Client: My target is a putative CRISPR-associated protein, Cas_VVA1548, from Methanomicrobiales: MREMIYLVTRHNGAIEWLRAKGYDGMAEPHLERDQIAGGNLYIGVLPIPMVKEILDAGSRFFLLVLPDLASGQRGQEMTPEEMDRAGAHLLEVKRIEMVPVDS

My starting design is a 75-residue minibinder: MTAAEIIKELRALVEELKEAEDWDEEKLKKIKSLRAKIKAAEKKFLDDKKAKKELYKLYDEVNQIRDNYDDYMAQ

Where do they meet?

Consultant: All structures and effects here come from a prediction model, and real binding may differ. Binder helices 2 and 3 and the loop between them cover the target's M4, Y6 and a loop running from D24 to H30. The target's M4 and M26 offer nonpolar surface, its R19 and E28 offer charges, and its loop backbone offers hydrogen bonds. We'll compare each mutant with the working design, meaning the best so far.

Client: In binder helix 3, D60 forms a salt bridge with target R19, while Q64 has no stable partner. Does D60Q+Q64T disrupt association?

Consultant: Yes, association is predicted to suffer, so the starting design stays. No reliable binding arrangement emerges. Losing the charge opposite R19 is a plausible cause, though Q64T may contribute.

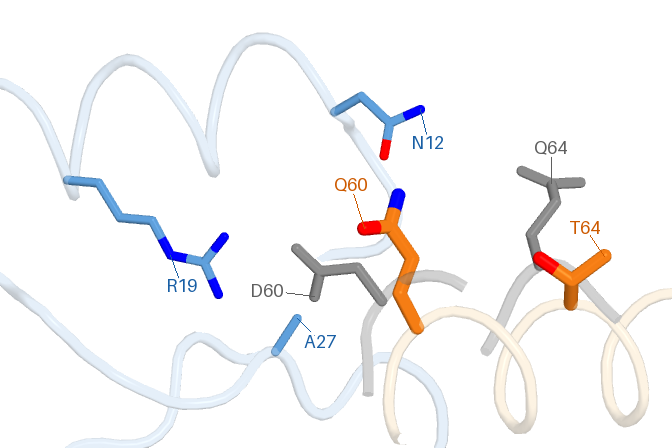
D60Q+Q64T near target N12, R19 and A27, with old side chains gray, new ones orange and target residues blue. Throughout, dashed lines are the polar contacts of just the one model drawn; the discussion ignores those that don't recur across predictions.

Client: In helix 2, R35 pairs with target E28, and E42 lies against target M4 and M26. I'm deciding whether to order R35K+E42G. Does it bind better or worse?

Consultant: Better; predicted binding improves, and this becomes the working design. K35 keeps the salt bridge, while G42 only grazes the methionines. Binder K39 loses its bridge to E28, and Y56 its contact with target R19. Removing a carboxylate from a nonpolar patch may help, but neither mutation is tested alone.

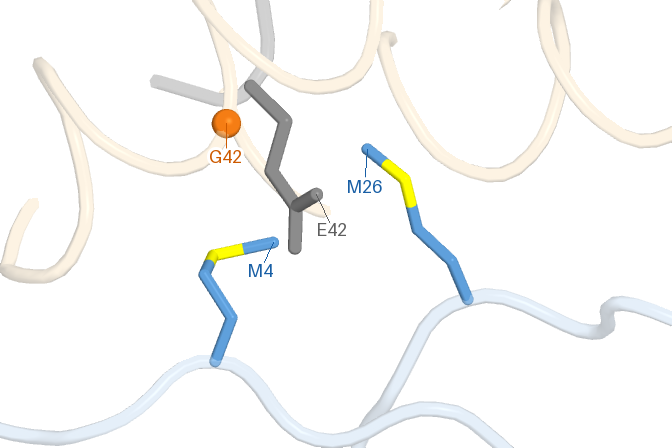
E42G beside target M4 and M26.

Client: Y56, in helix 3, rests on target D24, G25 and M26. Does Y56T make the binder stickier?

Consultant: Yes, it is predicted to be stickier, and Y56T is carried forward. Threonine only brushes target R19, G25 and M26, so the contacts don't explain the gain. Perhaps the bulky ring keeps the helix from settling against the target loop.

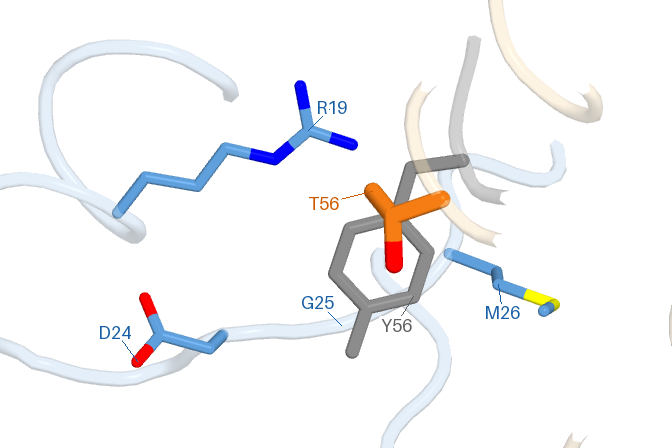
Y56T with target R19, D24, G25 and M26.

Client: K39 in helix 2 leans on target Y6, and R66 in helix 3 has no lasting contact. Would K39V+R66H bind better or worse than the working design?

Consultant: Far worse, by prediction, so it is set aside. V39 still meets Y6 and H66 now meets target H30, leaving no obvious lost contact to blame. Both mutations remove positive charge, which might matter near the target's acidic residues.

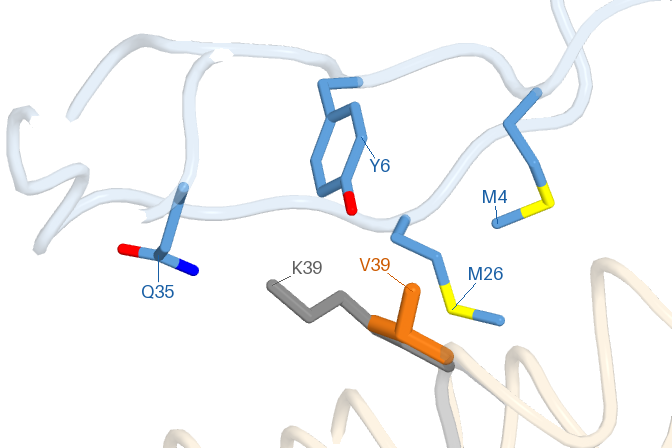
K39V among target M4, Y6, M26 and Q35.

Client: In helix 2, I38 skims target M26 and K39 contacts target Y6. Is I38K+K39R beneficial, detrimental or neutral?

Consultant: Strongly detrimental in the model, so neither is kept. The mutant cannot be placed on the target with confidence. Arginine preserves the charge at 39, so I suspect the lysine, which puts a charge in a nonpolar position, but the effects aren't separated.

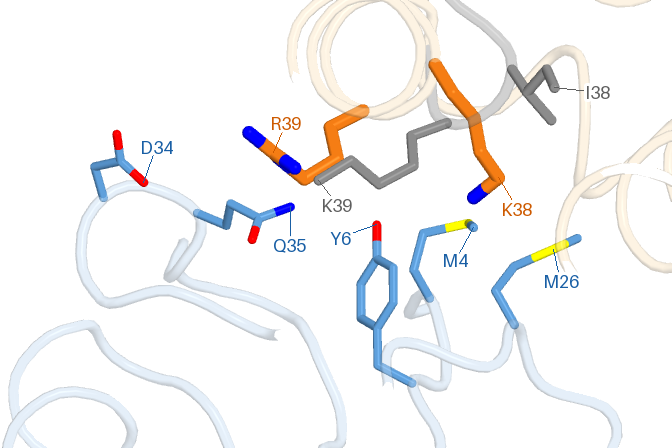
I38K+K39R with target M4, Y6, M26, D34 and Q35.

Client: N63, in helix 3, hydrogen-bonds to the backbone of target A27 and sits against P29. True or false: N63G binds less tightly than the working design.

Consultant: True, it is expected to bind far less tightly, so N63 stays. Glycine holds neither contact, and a new salt bridge from binder R66 to target E32 doesn't compensate. The amide probably anchors the target loop, and glycine may also loosen the helix.

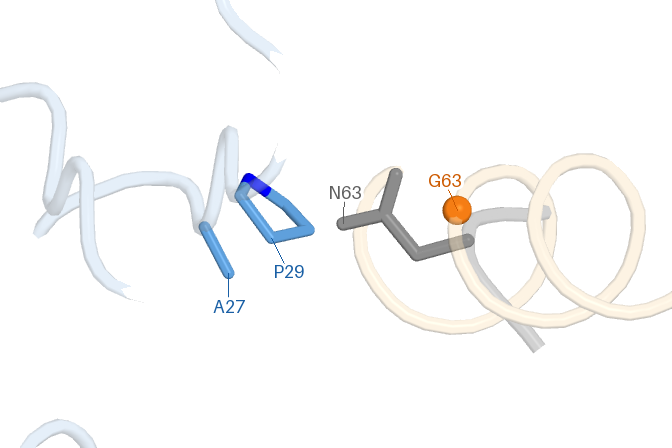
N63G opposite target A27 and P29.

Client: L46, in the binder's loop, nestles against target R2, E3 and M4, while D70 in helix 3 grazes target H30. Does L46E+D70N disrupt association?

Consultant: Yes, severe disruption is predicted, and the working design stands. N70 still grazes H30, but E46 keeps only a faint contact with R2. Losing leucine's packing, especially on M4, seems the likelier cause.

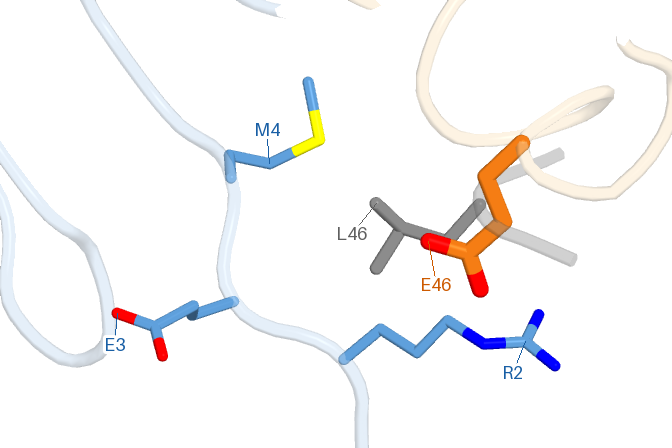
L46E beside target R2, E3 and M4.

Client: L46 covers those same residues, and T56 lightly meets target R19, G25 and M26. If I order L46V+T56S, should I expect better or worse binding?

Consultant: Worse; computed binding drops sharply, so neither is adopted. S56 gains a hydrogen bond to R19 and binder I38 settles onto M26, but V46 contacts only target R2. Valine may be too short to reach M4, though the serine could share the blame.

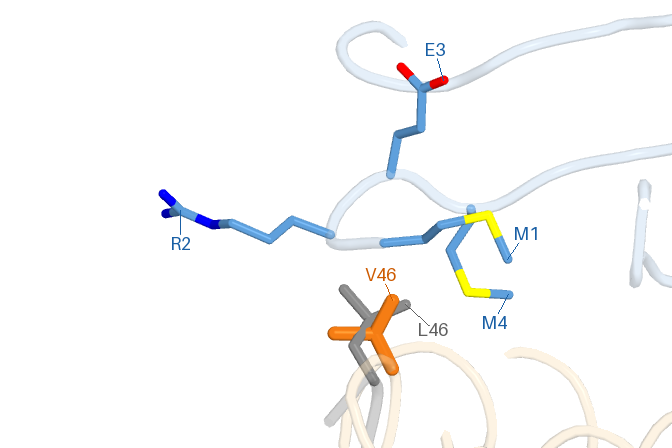
L46V with target M1, R2, E3 and M4.

Client: Binder I38 sits at the edge of target M26, and D60 pairs with target R19. Does I38E+D60G make the binder stickier?

Consultant: No, far less sticky in the prediction, and we keep the working design. There is no trustworthy bound arrangement to inspect. Charging a nonpolar position and removing R19's partner could each do harm.

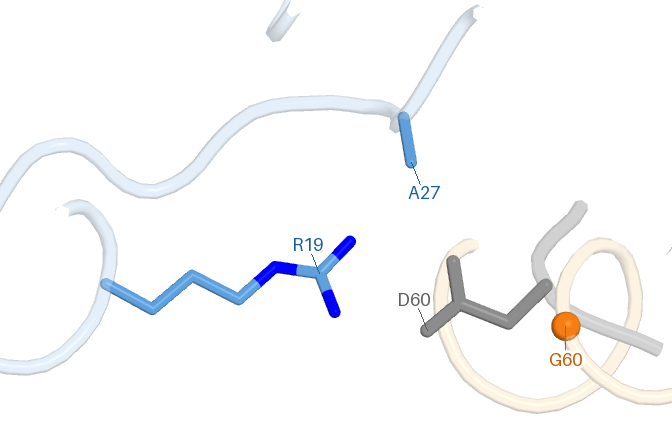
D60G near target R19 and A27, with the mutant overlaid on the earlier design's pose.

Client: I38 and T56 both brush target M26, and T56 also skims R19 and G25. Would I38S+T56Y bind better or worse than the working design?

Consultant: Worse, the model suggests, so I38 and T56 remain. S38 still brushes M26, and tyrosine again covers target D24, G25 and M26. This agrees with the earlier preference for threonine, although I38S may add a cost. More contact need not mean a better fit.

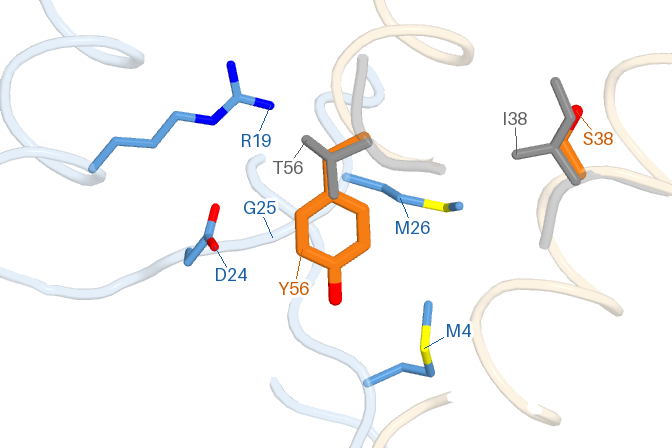
I38S+T56Y with target M4, R19, D24, G25 and M26.

Client: Binder G42 just reaches target M4 and M26, while L46 lies along R2, E3 and M4. Which label fits G42S+L46D: beneficial, detrimental or neutral?

Consultant: Detrimental, as modelled, so it isn't carried forward. S42 touches the methionines only lightly. D46 lies against target R2 and forms a salt bridge with it, and binder R66 gains one with target E32. These apparently don't repay the loss of leucine's contact with M4, though serine's part is unresolved.

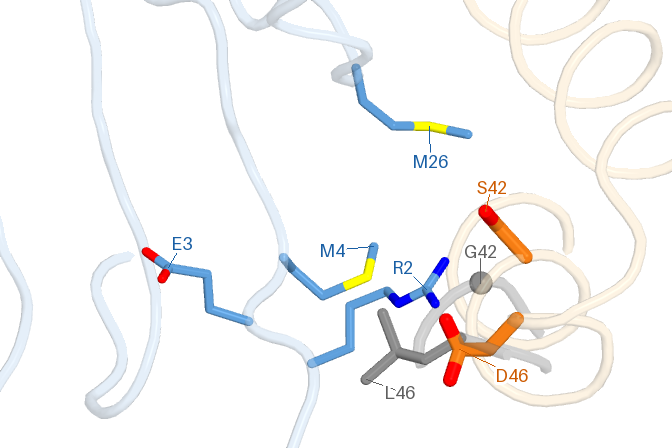
G42S+L46D with target R2, E3, M4 and M26.

Client: Y59, in helix 3, spans target M26, A27 and E28 and hydrogen-bonds to E28, while G42 hardly meets the methionines. True or false: G42A+Y59S binds less tightly.

Consultant: False; it is predicted to bind more tightly and becomes the working design. A42 rests on target M4, S59 retains M26, and binder K35 gains a hydrogen bond to the backbone of A27. Alanine may add packing and steady helix 2, while removing the ring may give K35 access to the loop. Neither can be credited alone.

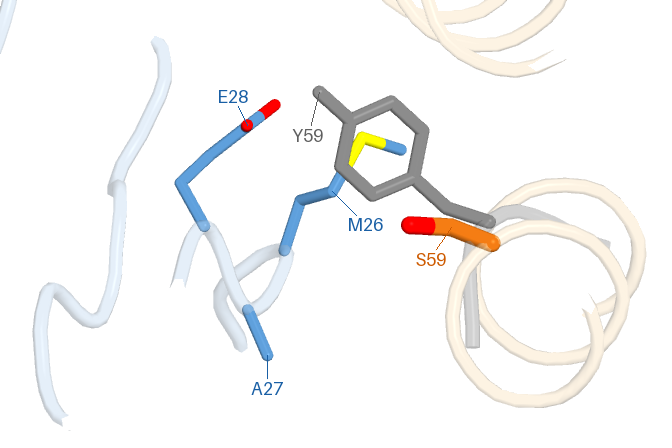
Y59S facing target M26, A27 and E28.

Client: L55, in helix 3, makes glancing contact with target M26. Does L55Y disrupt association?

Consultant: No, predicted association is essentially unaffected, and L55 stays. Tyrosine makes the same marginal contact, suggesting that the ring adds little here.

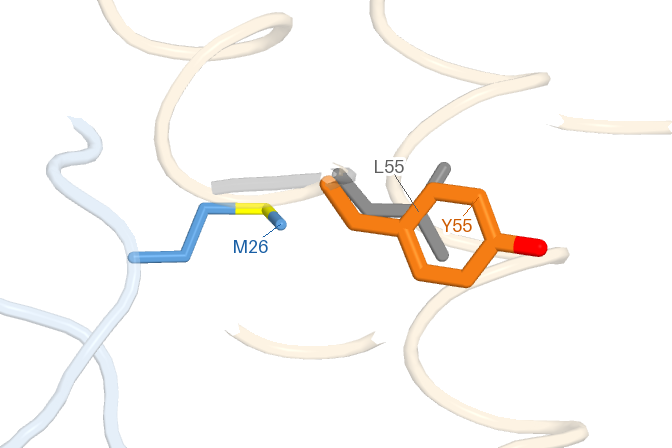
L55Y near target M26.

Client: L46 still covers target R2, E3 and M4, and M73 in helix 3 has no regular partner. I'm considering ordering L46N+M73K. Better or worse?

Consultant: Neither; expected binding is about the same, so the working design is unchanged. N46 hydrogen-bonds to the backbone of R2 and keeps contact with M4. K73 finds no partner, and binder K52 loses its hydrogen bond to the backbone of target D24. Unlike glutamate, valine and aspartate, asparagine retains M4, which may explain its tolerance.

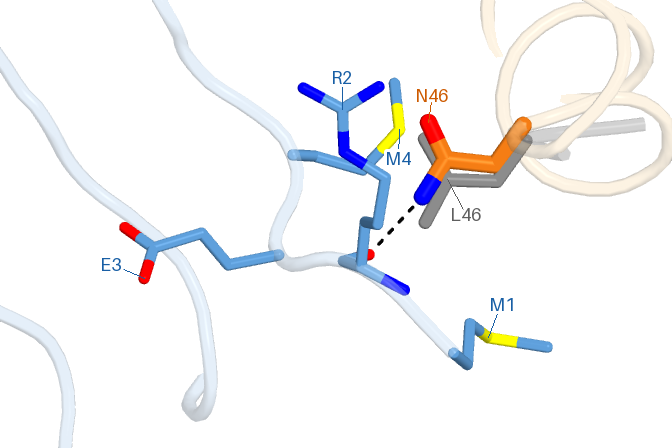
L46N with target M1, R2, E3 and M4.

Client: S59 sits against target M26. Does S59P make the binder stickier?

Consultant: No, it is modelled as less sticky, so serine stays. Proline still meets M26 and binder T56 settles onto target G25, but binder K35 and K52 lose their hydrogen bonds to the target backbone. Binder K57 also approaches the like-charged target R19. Proline probably distorts helix 3 and shifts the interface.

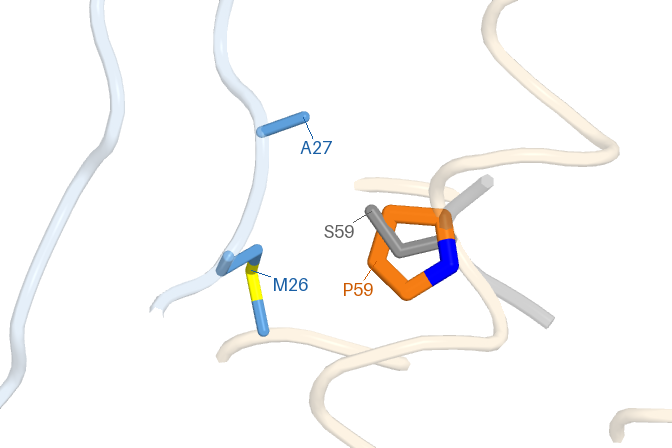
S59P beside target M26 and A27.

Client: A42 rests on target M4, and D60 bridges to target R19. Would A42V+D60E bind better or worse than the working design?

Consultant: Far worse in the prediction, so both are dropped. V42 reaches target M4 and M26, E60 keeps the bridge, and binder R66 pairs with target E32, but S59 loses M26. Either larger side chain might prop the surfaces apart.

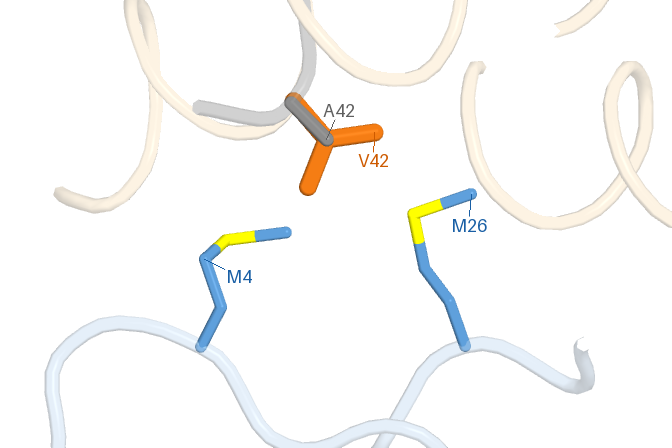
A42V with target M4 and M26.

Client: Binder K32, in helix 2, forms a salt bridge with target E32, and binder R66 lies against target H30. Is K32R+R66D beneficial, detrimental or neutral?

Consultant: Strongly detrimental to computed binding, so neither is kept. R32 has no stable contact, and D66 scarcely reaches H30. Binder A42 gains target M26, but K35 loses its bond to target A27. The lost salt bridge and a new negative charge in the neighborhood of target E32 could both contribute.

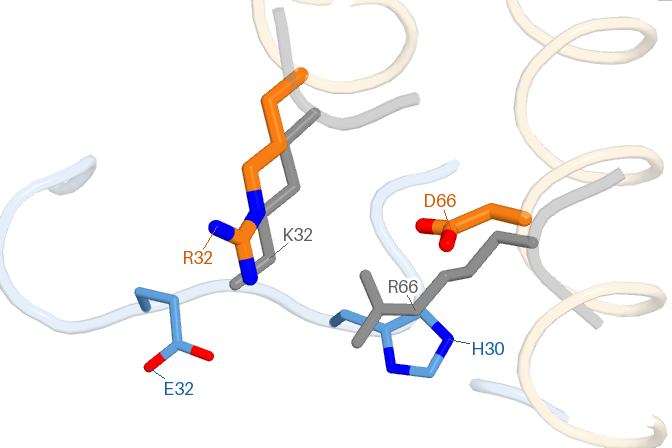
K32R+R66D with target H30 and E32.

Client: Which design comes out best overall?

Consultant: The one differing from the start by R35K+E42A+Y56T+Y59S. It is predicted to bind far better than the starting design, with a confidently modelled interface. Its sequence is: MTAAEIIKELRALVEELKEAEDWDEEKLKKIKSLKAKIKAAAKKFLDDKKAKKELTKLSDEVNQIRDNYDDYMAQ

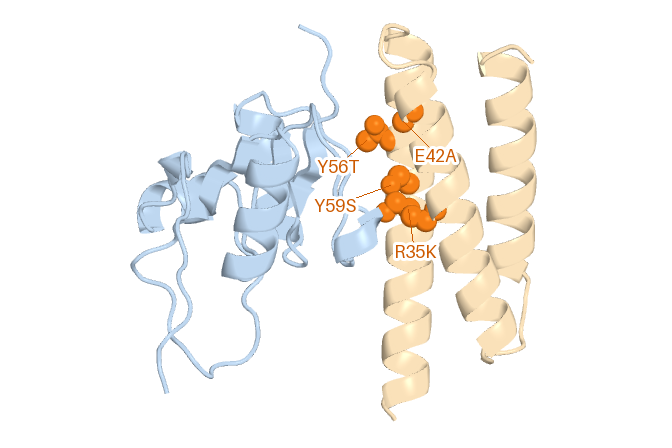
The final complex, with the target pale blue, the binder pale orange and side chains that differ from the start as orange spheres.

Client: So what does this target want from a binder?

Consultant: The predictions favor compact side chains facing the target's methionines: alanine at binder position 42, threonine at 56 and serine at 59, though only threonine's benefit is isolated. Position 46 appears to need contact with target M4, from leucine or possibly asparagine. Nearby, they favor keeping a nonpolar I38, and K39 against target Y6.

Around that patch, they favor polar anchors. Binder N63 and K35 hydrogen-bond to the backbone of target A27, and K52 to that of target D24. Salt bridges join binder D60 to target R19, K35 to target E28, K32 to target E32 and D47 to target R2, while R66 rests on target H30.

They argue against glycine at 63, proline at 59 and tyrosine at 56. Less certainly, since these mutations come in pairs, they disfavor charge at 38, valine at 42, acids or valine at 46, and replacing K32, K39, D60 or R66, even where the substitution preserves charge.